# Redesigning a nanobody against the FGD4 PH domain

The target is the PH domain of rat FYVE, RhoGEF and PH domain-containing protein 4 (FGD4).

Target sequence: ELIKEGQILKLAARNTSAQERYLFLFNNMLLYCVPRFSLVGSKFTVRTRVGIDGMKIVETHNEEYPHTFQVSGKERTLELQASSEQDKEEWIKALQESID

Starting nanobody (VHH): EVKLVESGGGLVQPGGSLRLSCAASGGFFSFYAMGWYRQTPGKQRDLVADITSDGSTKYGDSVKGRFTISRDNTKNTVYLQMNSLKPEDTAVYYCARRYDGRYRPSPESPDYWGQGTQVTVSS

The predicted pose of the binder on its target:
């Protein structure tokens, strides 16, 4: 069941440009995707799947970049940036509710 | 691909008003700053107004108090309300997108431009 989807930025450790990403939150996993634009429309390439089981969410505060939070799974941690503080809070709430 | 399409230009008498619109496509609008620039023949494009992703604004000195930039992130659109127009406001007006420093270090110049809309202020 799809719970939430939307545009998000990925913070890059060495890159000065934001990386555009798209999230799909289902009741059992989060899909972390790269948006692709083509002649036939928008498509998404799944970059990472993070299962809800064992997922951890951390609210973060970055001096340089606002609205950040982290999603950790078994293999990796994604550092993400929402479009507003409200957007960040909505993502964190949706993710925490799915974990619970 | 990002595309910016301006509209709302035209001929207006001194003292009149126009409202310019710029529709953006390509997604991620809420993460970017937007601006309006203008250019007369033989000159460089000048900043008219700039609005960050969170709504903070800046204006060129010659338009302060007369022009208002605004944005509607639900419609992916940025606006320029131009009041008390003068003949020196005659120019091609361009919508532009730039990185917002709130998300990444922002170069001073925009990365995408619209095709422009003519504004002519004449009796």
């Amino acid at each position: 069941e799809l719970i939430k989807e939307g545009q998000i930025l990925k913070l890059a450790a060495r890159n000065t440009s934001a990386q555009e990403r798209y999230l799909f939150l289902f009741n059992n996993m989060l899909l972390y995707c790269v948006p692709r634009f083509s002649l036939v429309g928008s498509k998404f390439t799944v970059r990472t799947r993070v299962g809800i089981d064992g997922m951890k969410i951390v609210e973060t505060h970055n001096e340089e970049y606002p609205h950040t939070f982290q999603v950790s799974g078994k293999e990796r941690t994604l550092e993400l940036q929402a479009s507003s503080e409200q957007d960040k809070e909505e993502w964190i709430k949706a993710l925490q509710e799915s974990i619970d | 691909e990002v595309k910016l399409v301006e509209s709302g230009g035209g001929l207006v008498q001194p003292g009149g008003s126009l409202r310019l619109s710029c529709a953006a496509s390509g997604g991620f609008f809420s993460f970017y700053a937007m601006g309006w620039y203008r250019q007369t023949p033989g000159k460089q494009r000048d900043l008219v107004a700039d609005i960050t992703s969170d709504g903070s604004t800046k204006y060129g000195d010659s338009v302060k108090g007369r022009f208002t930039i605004s944005r509607d992130n639900t419609k992916n659109t940025v606006y320029l309300q131009m009041n008390s127009l003068k003949p020196e406001d005659t120019a091609v007006y361009y919508c532009a997108r730039r990185y917002d420093g709130r998300y990444r270090p922002s170069p001073e110049s925009p990365d995408y431009w619209g095709q422009g809309t003519q504004v002519t202020v004449s009796s």

The site combines strand residues, including Gln7, Leu9, Ala18, Glu20 and Gln81, with loops at Asn62–His67 and Ala82–Ser83. Numbering runs sequentially along each chain, without an antibody scheme. All structures and binding effects here are computed and would need checking at the bench.

Each round is compared with the baseline, the best design so far. Initially that is the starting nanobody, which cannot be placed reliably on the target.

## Round 1: Gly27→Tyr + Ser30→Arg

With Gly27→Tyr + Ser30→Arg in CDR1, the complex is likely looser than the baseline's. Neither design has a dependable pose, so contacts cannot explain the loss. Both replacements are dropped.

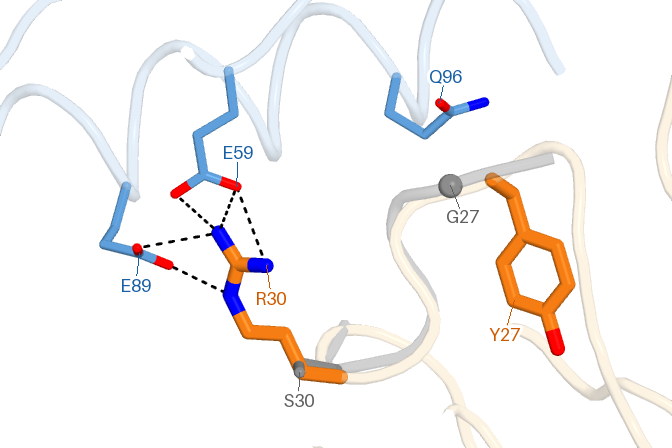
Gly27→Tyr + Ser30→Arg, with old side chains in gray, new ones in orange, and target Glu59, Glu89 and Gln96 in blue. In every panel, a dashed line is a polar contact in that particular model; the text follows the consensus of the predictions, so the two can differ.

## Round 2: Tyr103→Arg

For Tyr103→Arg in CDR3, the predicted verdict is an improved binder. A credible pose emerges, with the arginine lying against target Glu63, Glu64 and Pro66. It hydrogen-bonds to the backbone of target Asn62 and Glu63, while its main chain pairs with that of Glu64. A positive side chain plausibly suits this acidic loop, and Arg103 joins the baseline.

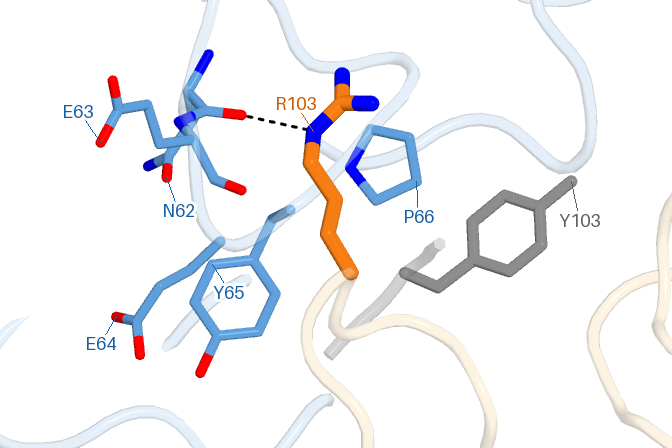
Tyr103→Arg with target Asn62 through Pro66, the old binder overlaid on the new pose.

## Round 3: Lys58→Asn

In CDR2, Lys58→Asn does not appreciably alter predicted affinity. Neither residue holds a contact with the target. Elsewhere, binder Arg102 trades its salt bridge to target Glu64 for a main-chain hydrogen bond, among other rearrangements. The baseline stands.

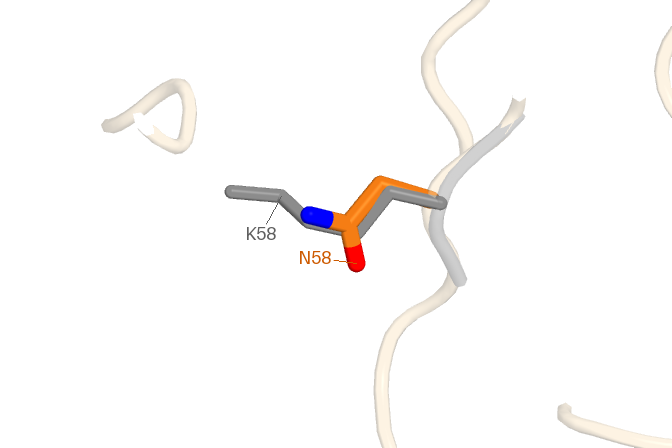
Lys58→Asn, with no target residue close enough to draw.

## Round 4: Arg103→Lys

With Arg103→Lys, computed affinity roughly matches the baseline. Lysine keeps none of arginine's steady contacts, but neighboring Arg102 picks up backbone hydrogen bonds to target Asn62 and Glu64. That compensation, along with the retained charge, may explain the tolerance. Arginine stays.

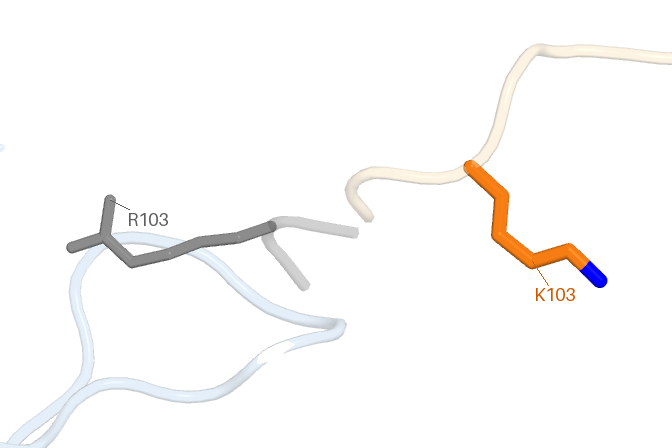
Arg103→Lys, with no target residue within drawing range.

## Round 5: Phe28→Leu + Ser30→Thr

Phe28→Leu + Ser30→Thr in CDR1 is expected to weaken the complex. Phe28 rests against target Gln7, Leu9, Glu20 and Pro35. Leucine reaches target Phe37 but gives up Leu9 and Pro35, and the backbone hydrogen bond moves from Gln7 to Glu20. Thr30 hydrogen-bonds to target Gln7, whereas serine only grazes Ser83. Lost ring packing is a plausible cost, though the replacements are not separated. Neither is kept.

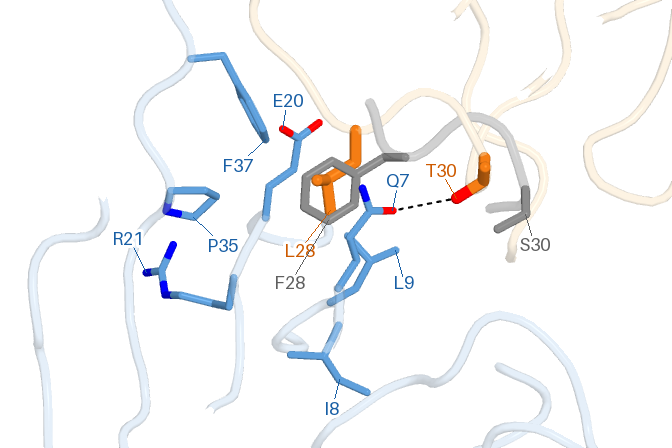
Phe28→Leu + Ser30→Thr among target Gln7, Leu9, Glu20, Pro35 and Phe37.

## Round 6: Gly27→Ala

With Gly27→Ala, modelled affinity will probably stay put. Glycine brushes target Gln7, while alanine leans on target Phe37. The new contact brings no evident benefit, so glycine remains.

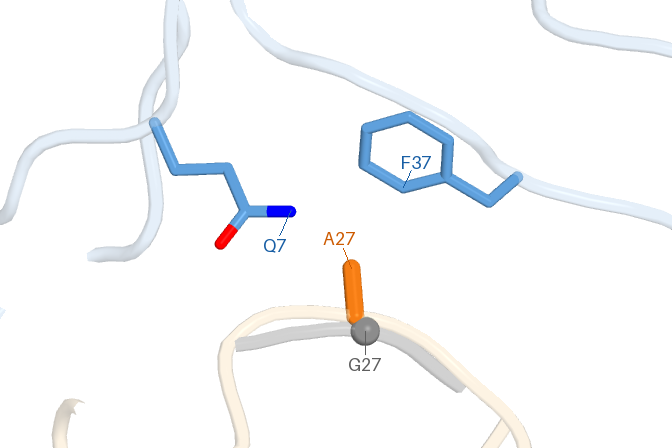
Gly27→Ala beside target Gln7 and Phe37.

## Round 7: Lys58→Asn + Asp111→Asn

The complex bearing Lys58→Asn + Asp111→Asn is predicted to be tighter than the baseline's. Neither position engages the target steadily, before or after, but CDR3 rearranges. Binder Tyr99 gains packing with target Leu11 and binder Asp100 with target Pro66, while salt bridges to target Glu20 and Glu64 are lost.

Lys58→Asn alone is neutral, which points to Asp111→Asn or the combination. Removing a negative charge might help near an acidic site, but the contacts offer no direct explanation. Both carry forward.

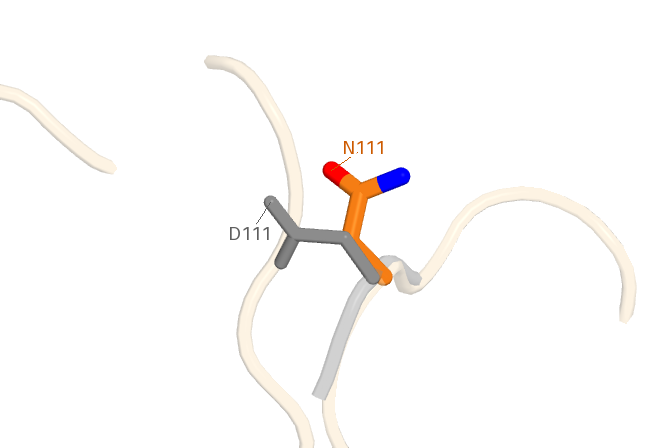
Asp111→Asn, with no target residue near enough to show.

## Round 8: Tyr32→Ser

For Tyr32→Ser in CDR1, the computed verdict is a severely impaired binder. Tyrosine hydrogen-bonds to target Glu20, whereas serine makes no lasting contact. The pose shifts, and binder Tyr99 moves from target Leu11, Ala18 and Tyr65 to Leu9 and Glu20. Serine retains a hydroxyl but presumably lacks the necessary bulk. Tyr32 stays.

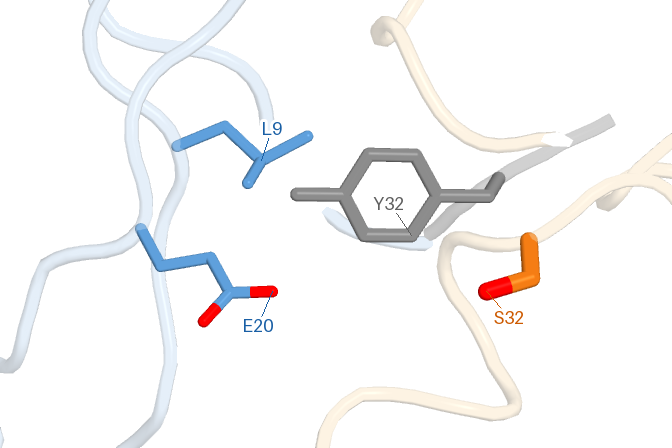
Tyr32→Ser beside target Leu9 and Glu20.

## Round 9: Phe28→His

Phe28→His sharply decreases predicted affinity. Phenylalanine covers target Gln7, Leu9, Glu20 and Pro35, and with histidine the binder can no longer be placed reliably. A smaller, more polar ring seems a poor partner for the leucine and proline. The baseline is unchanged.

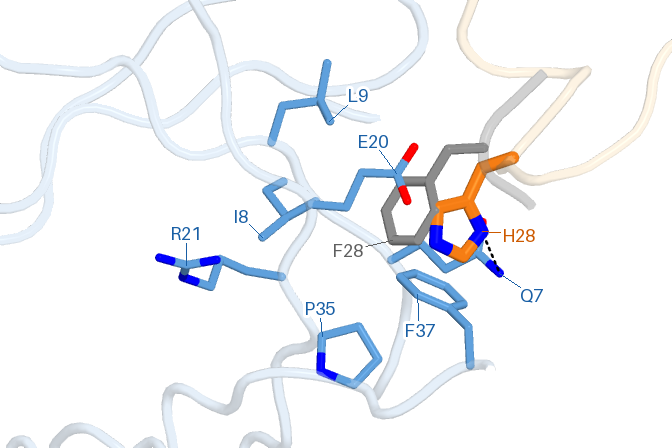
Phe28→His among target Gln7, Leu9, Glu20 and Pro35.

## Round 10: Phe28→Val

With Phe28→Val, computed affinity falls far below the baseline. The phenylalanine's packing again gives way to an uncertain pose. Hydrophobicity alone appears insufficient, perhaps because short, branched valine cannot span the patch. Phe28 is retained.

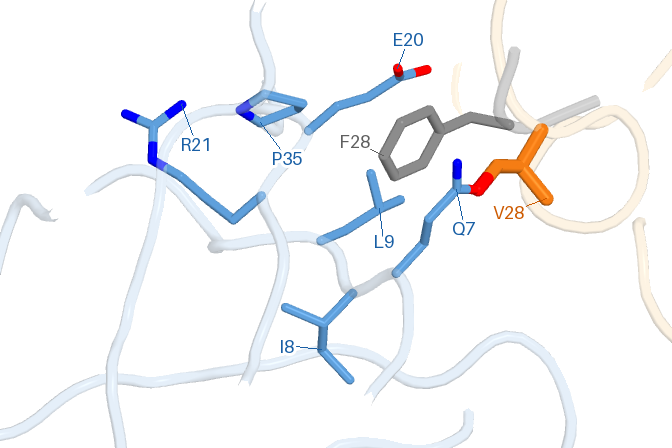
Phe28→Val among target Gln7, Leu9, Glu20 and Pro35.

## Round 11: Phe31→His

Phe31→His in CDR1 is expected to weaken the complex. Phenylalanine lies across target Gln7, Ile8, Leu9, Ala82 and Ser83. Histidine adds a hydrogen bond to the Gln7 backbone but loses Ile8 and Ala82, and binder Tyr99 loses its bond to target Gln81. The polar gain apparently fails to repay the nonpolar loss, and Phe31 stays.

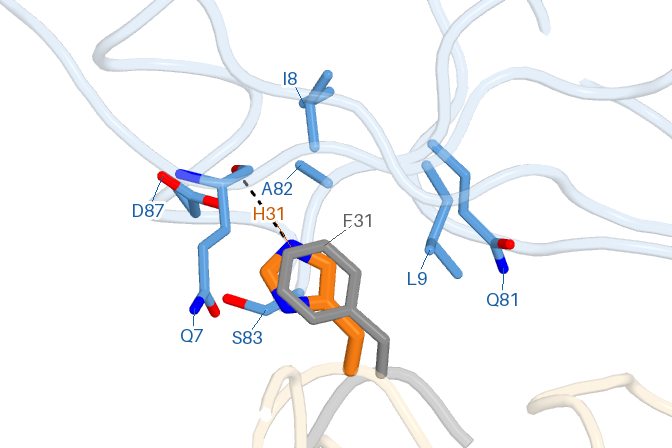
Phe31→His with target Gln7, Ile8, Leu9, Ala82 and Ser83.

## Round 12: Arg103→Tyr + Asn111→Asp

With Arg103→Tyr + Asn111→Asp, affinity is predicted to drop steeply. Baseline Arg103 forms a salt bridge with target Glu64, while Asn111 has no steady partner. Restoring both starting residues leaves no trustworthy pose. This fits a preference for a more positive CDR3, though the loss cannot be apportioned. Both reversions are discarded.

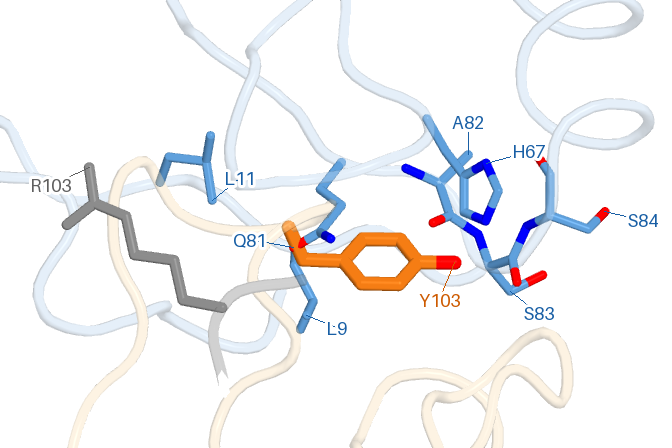
Arg103→Tyr, with the variant overlaid on the earlier pose and target Leu9, Leu11, His67 and Gln81 through Ser84 drawn.

## Round 13: Phe28→Tyr

The modelled complex bearing Phe28→Tyr is about as tight as the baseline's. Tyrosine keeps target Gln7, Leu9 and Glu20, loses Pro35, and hydrogen-bonds to the Arg21 backbone. Set beside leucine, histidine and valine, this suggests that the six-membered aromatic ring is what matters. Phenylalanine remains.

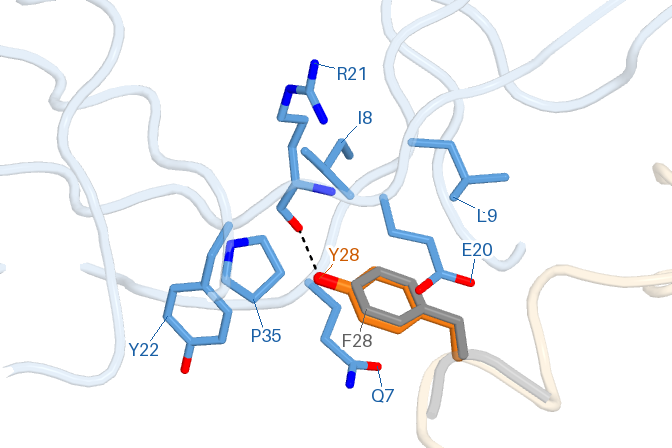
Phe28→Tyr with target Gln7, Leu9, Glu20, Arg21 and Pro35.

## Round 14: Gly101→Ala

For Gly101→Ala in CDR3, the predicted verdict is an equivalent binder. Glycine skims target Glu64, Tyr65 and Pro66. Alanine settles against Tyr65, but binder Asp100 leaves Pro66, and the effects may cancel. Glycine is kept.

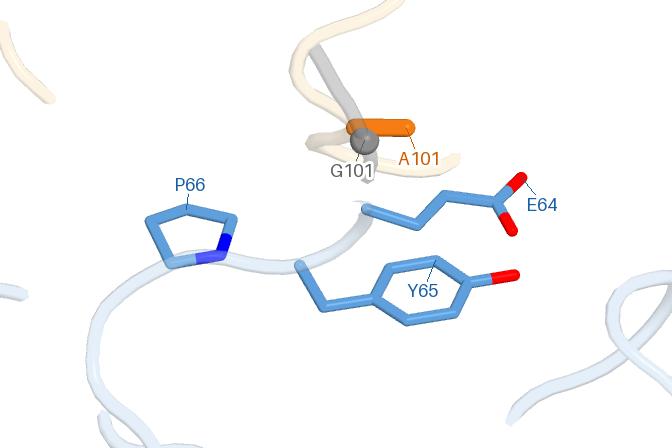
Gly101→Ala beside target Glu64, Tyr65 and Pro66.

## Round 15: Tyr99→Thr

In CDR3, Tyr99→Thr increases predicted affinity. Tyrosine contacts target Leu11, Ser17, Ala18 and Tyr65 and hydrogen-bonds to Gln81. Threonine exchanges all this for main-chain pairing with Ala18. Meanwhile, the backbone of binder Gly101 bonds to target Gln81, and binder Arg103 takes over from Arg102 in pairing with the target's Glu64 backbone. The smaller residue may let the loop seat better. Thr99 enters the baseline.

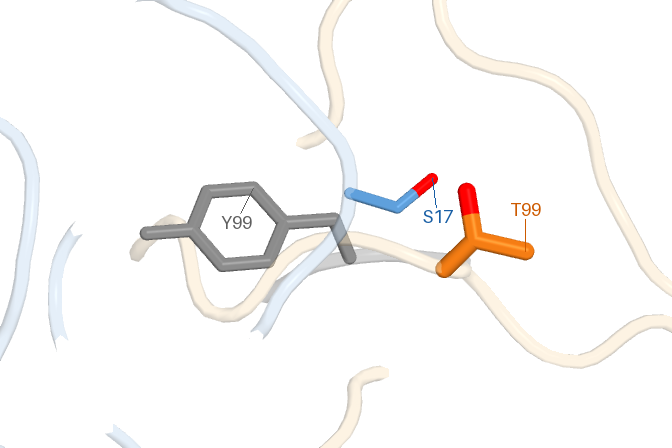
Tyr99→Thr near target Ser17, the old binder overlaid on the new pose.

## Round 16: Tyr32→Phe

With Tyr32→Phe, computed affinity is level with the baseline. Both rings sit on target Leu9 and Ala18. The hydrogen bond to target Glu20 disappears, and binder Arg97 forms a salt bridge there instead. Given the serine result, the ring seems more important than the hydroxyl. Tyrosine stays.

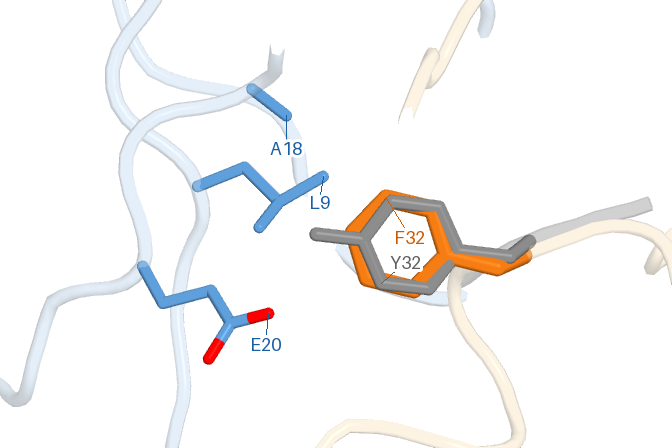
Tyr32→Phe with target Leu9, Ala18 and Glu20.

## Round 17: Thr99→Pro

Thr99→Pro is expected to weaken the complex. Main-chain pairing with target Ala18 disappears, as do binder Gly101's bond to target Gln81 and binder Tyr32's contact with target Leu9. Proline lacks an amide hydrogen and restricts the backbone, either of which could disturb this arrangement. Threonine is retained.

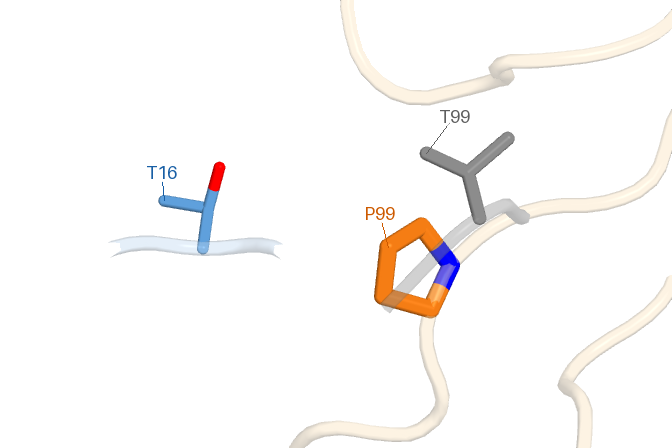
Thr99→Pro near target Thr16, the old binder overlaid on the new pose.

## Round 18: Pro110→Glu

With Pro110→Glu in CDR3, modelled affinity will probably increase. Neither residue touches the target consistently, so contacts do not explain the gain. Releasing proline's constraint might help the loop, and the added acid cautions against a simple net-charge rule. Glu110 is kept.

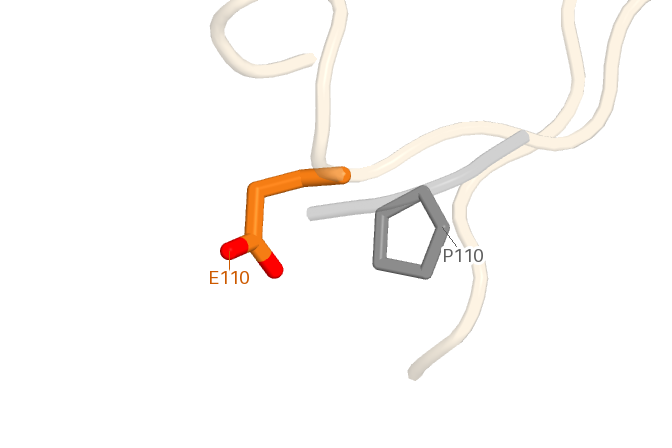
Pro110→Glu, with no target residue close enough to draw.

## The resulting design

The best design carries Lys58→Asn + Tyr99→Thr + Tyr103→Arg + Pro110→Glu + Asp111→Asn. It is predicted to bind far better than the start, with moderate confidence in its interface.

Final sequence: EVKLVESGGGLVQPGGSLRLSCAASGGFFSFYAMGWYRQTPGKQRDLVADITSDGSTNYGDSVKGRFTISRDNTKNTVYLQMNSLKPEDTAVYYCARRTDGRRRPSPESENYWGQGTQVTVSS

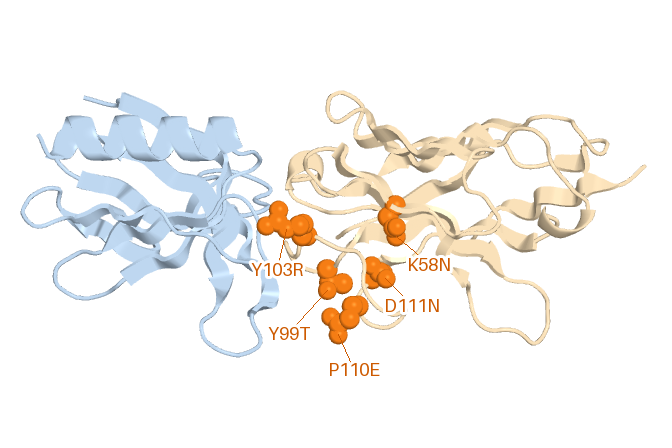
The final complex, with the target pale blue, the binder pale orange and side chains that differ from the start as orange spheres.

## What this target wants

The predictions favor aromatic residues at binder positions 28, 31 and 32, gathered around target Leu9. Phenylalanine or tyrosine serves at 28 and 32, and phenylalanine is preferred to histidine at 31.

In CDR3, they favor positive side chains at the acidic loop. Binder Arg102, never itself replaced, forms a salt bridge with target Glu64, and position 103 accepts arginine or lysine. Threonine is preferred at 99, apparently for the backbone bonding it permits, while glycine or alanine fits at 101. Glu110 and Asn111 (the latter introduced alongside Asn58) seem to help indirectly.

The predictions argue against shrinking the CDR1 rings or swapping them for histidine, against tyrosine at 103, and against proline at 99 or 110.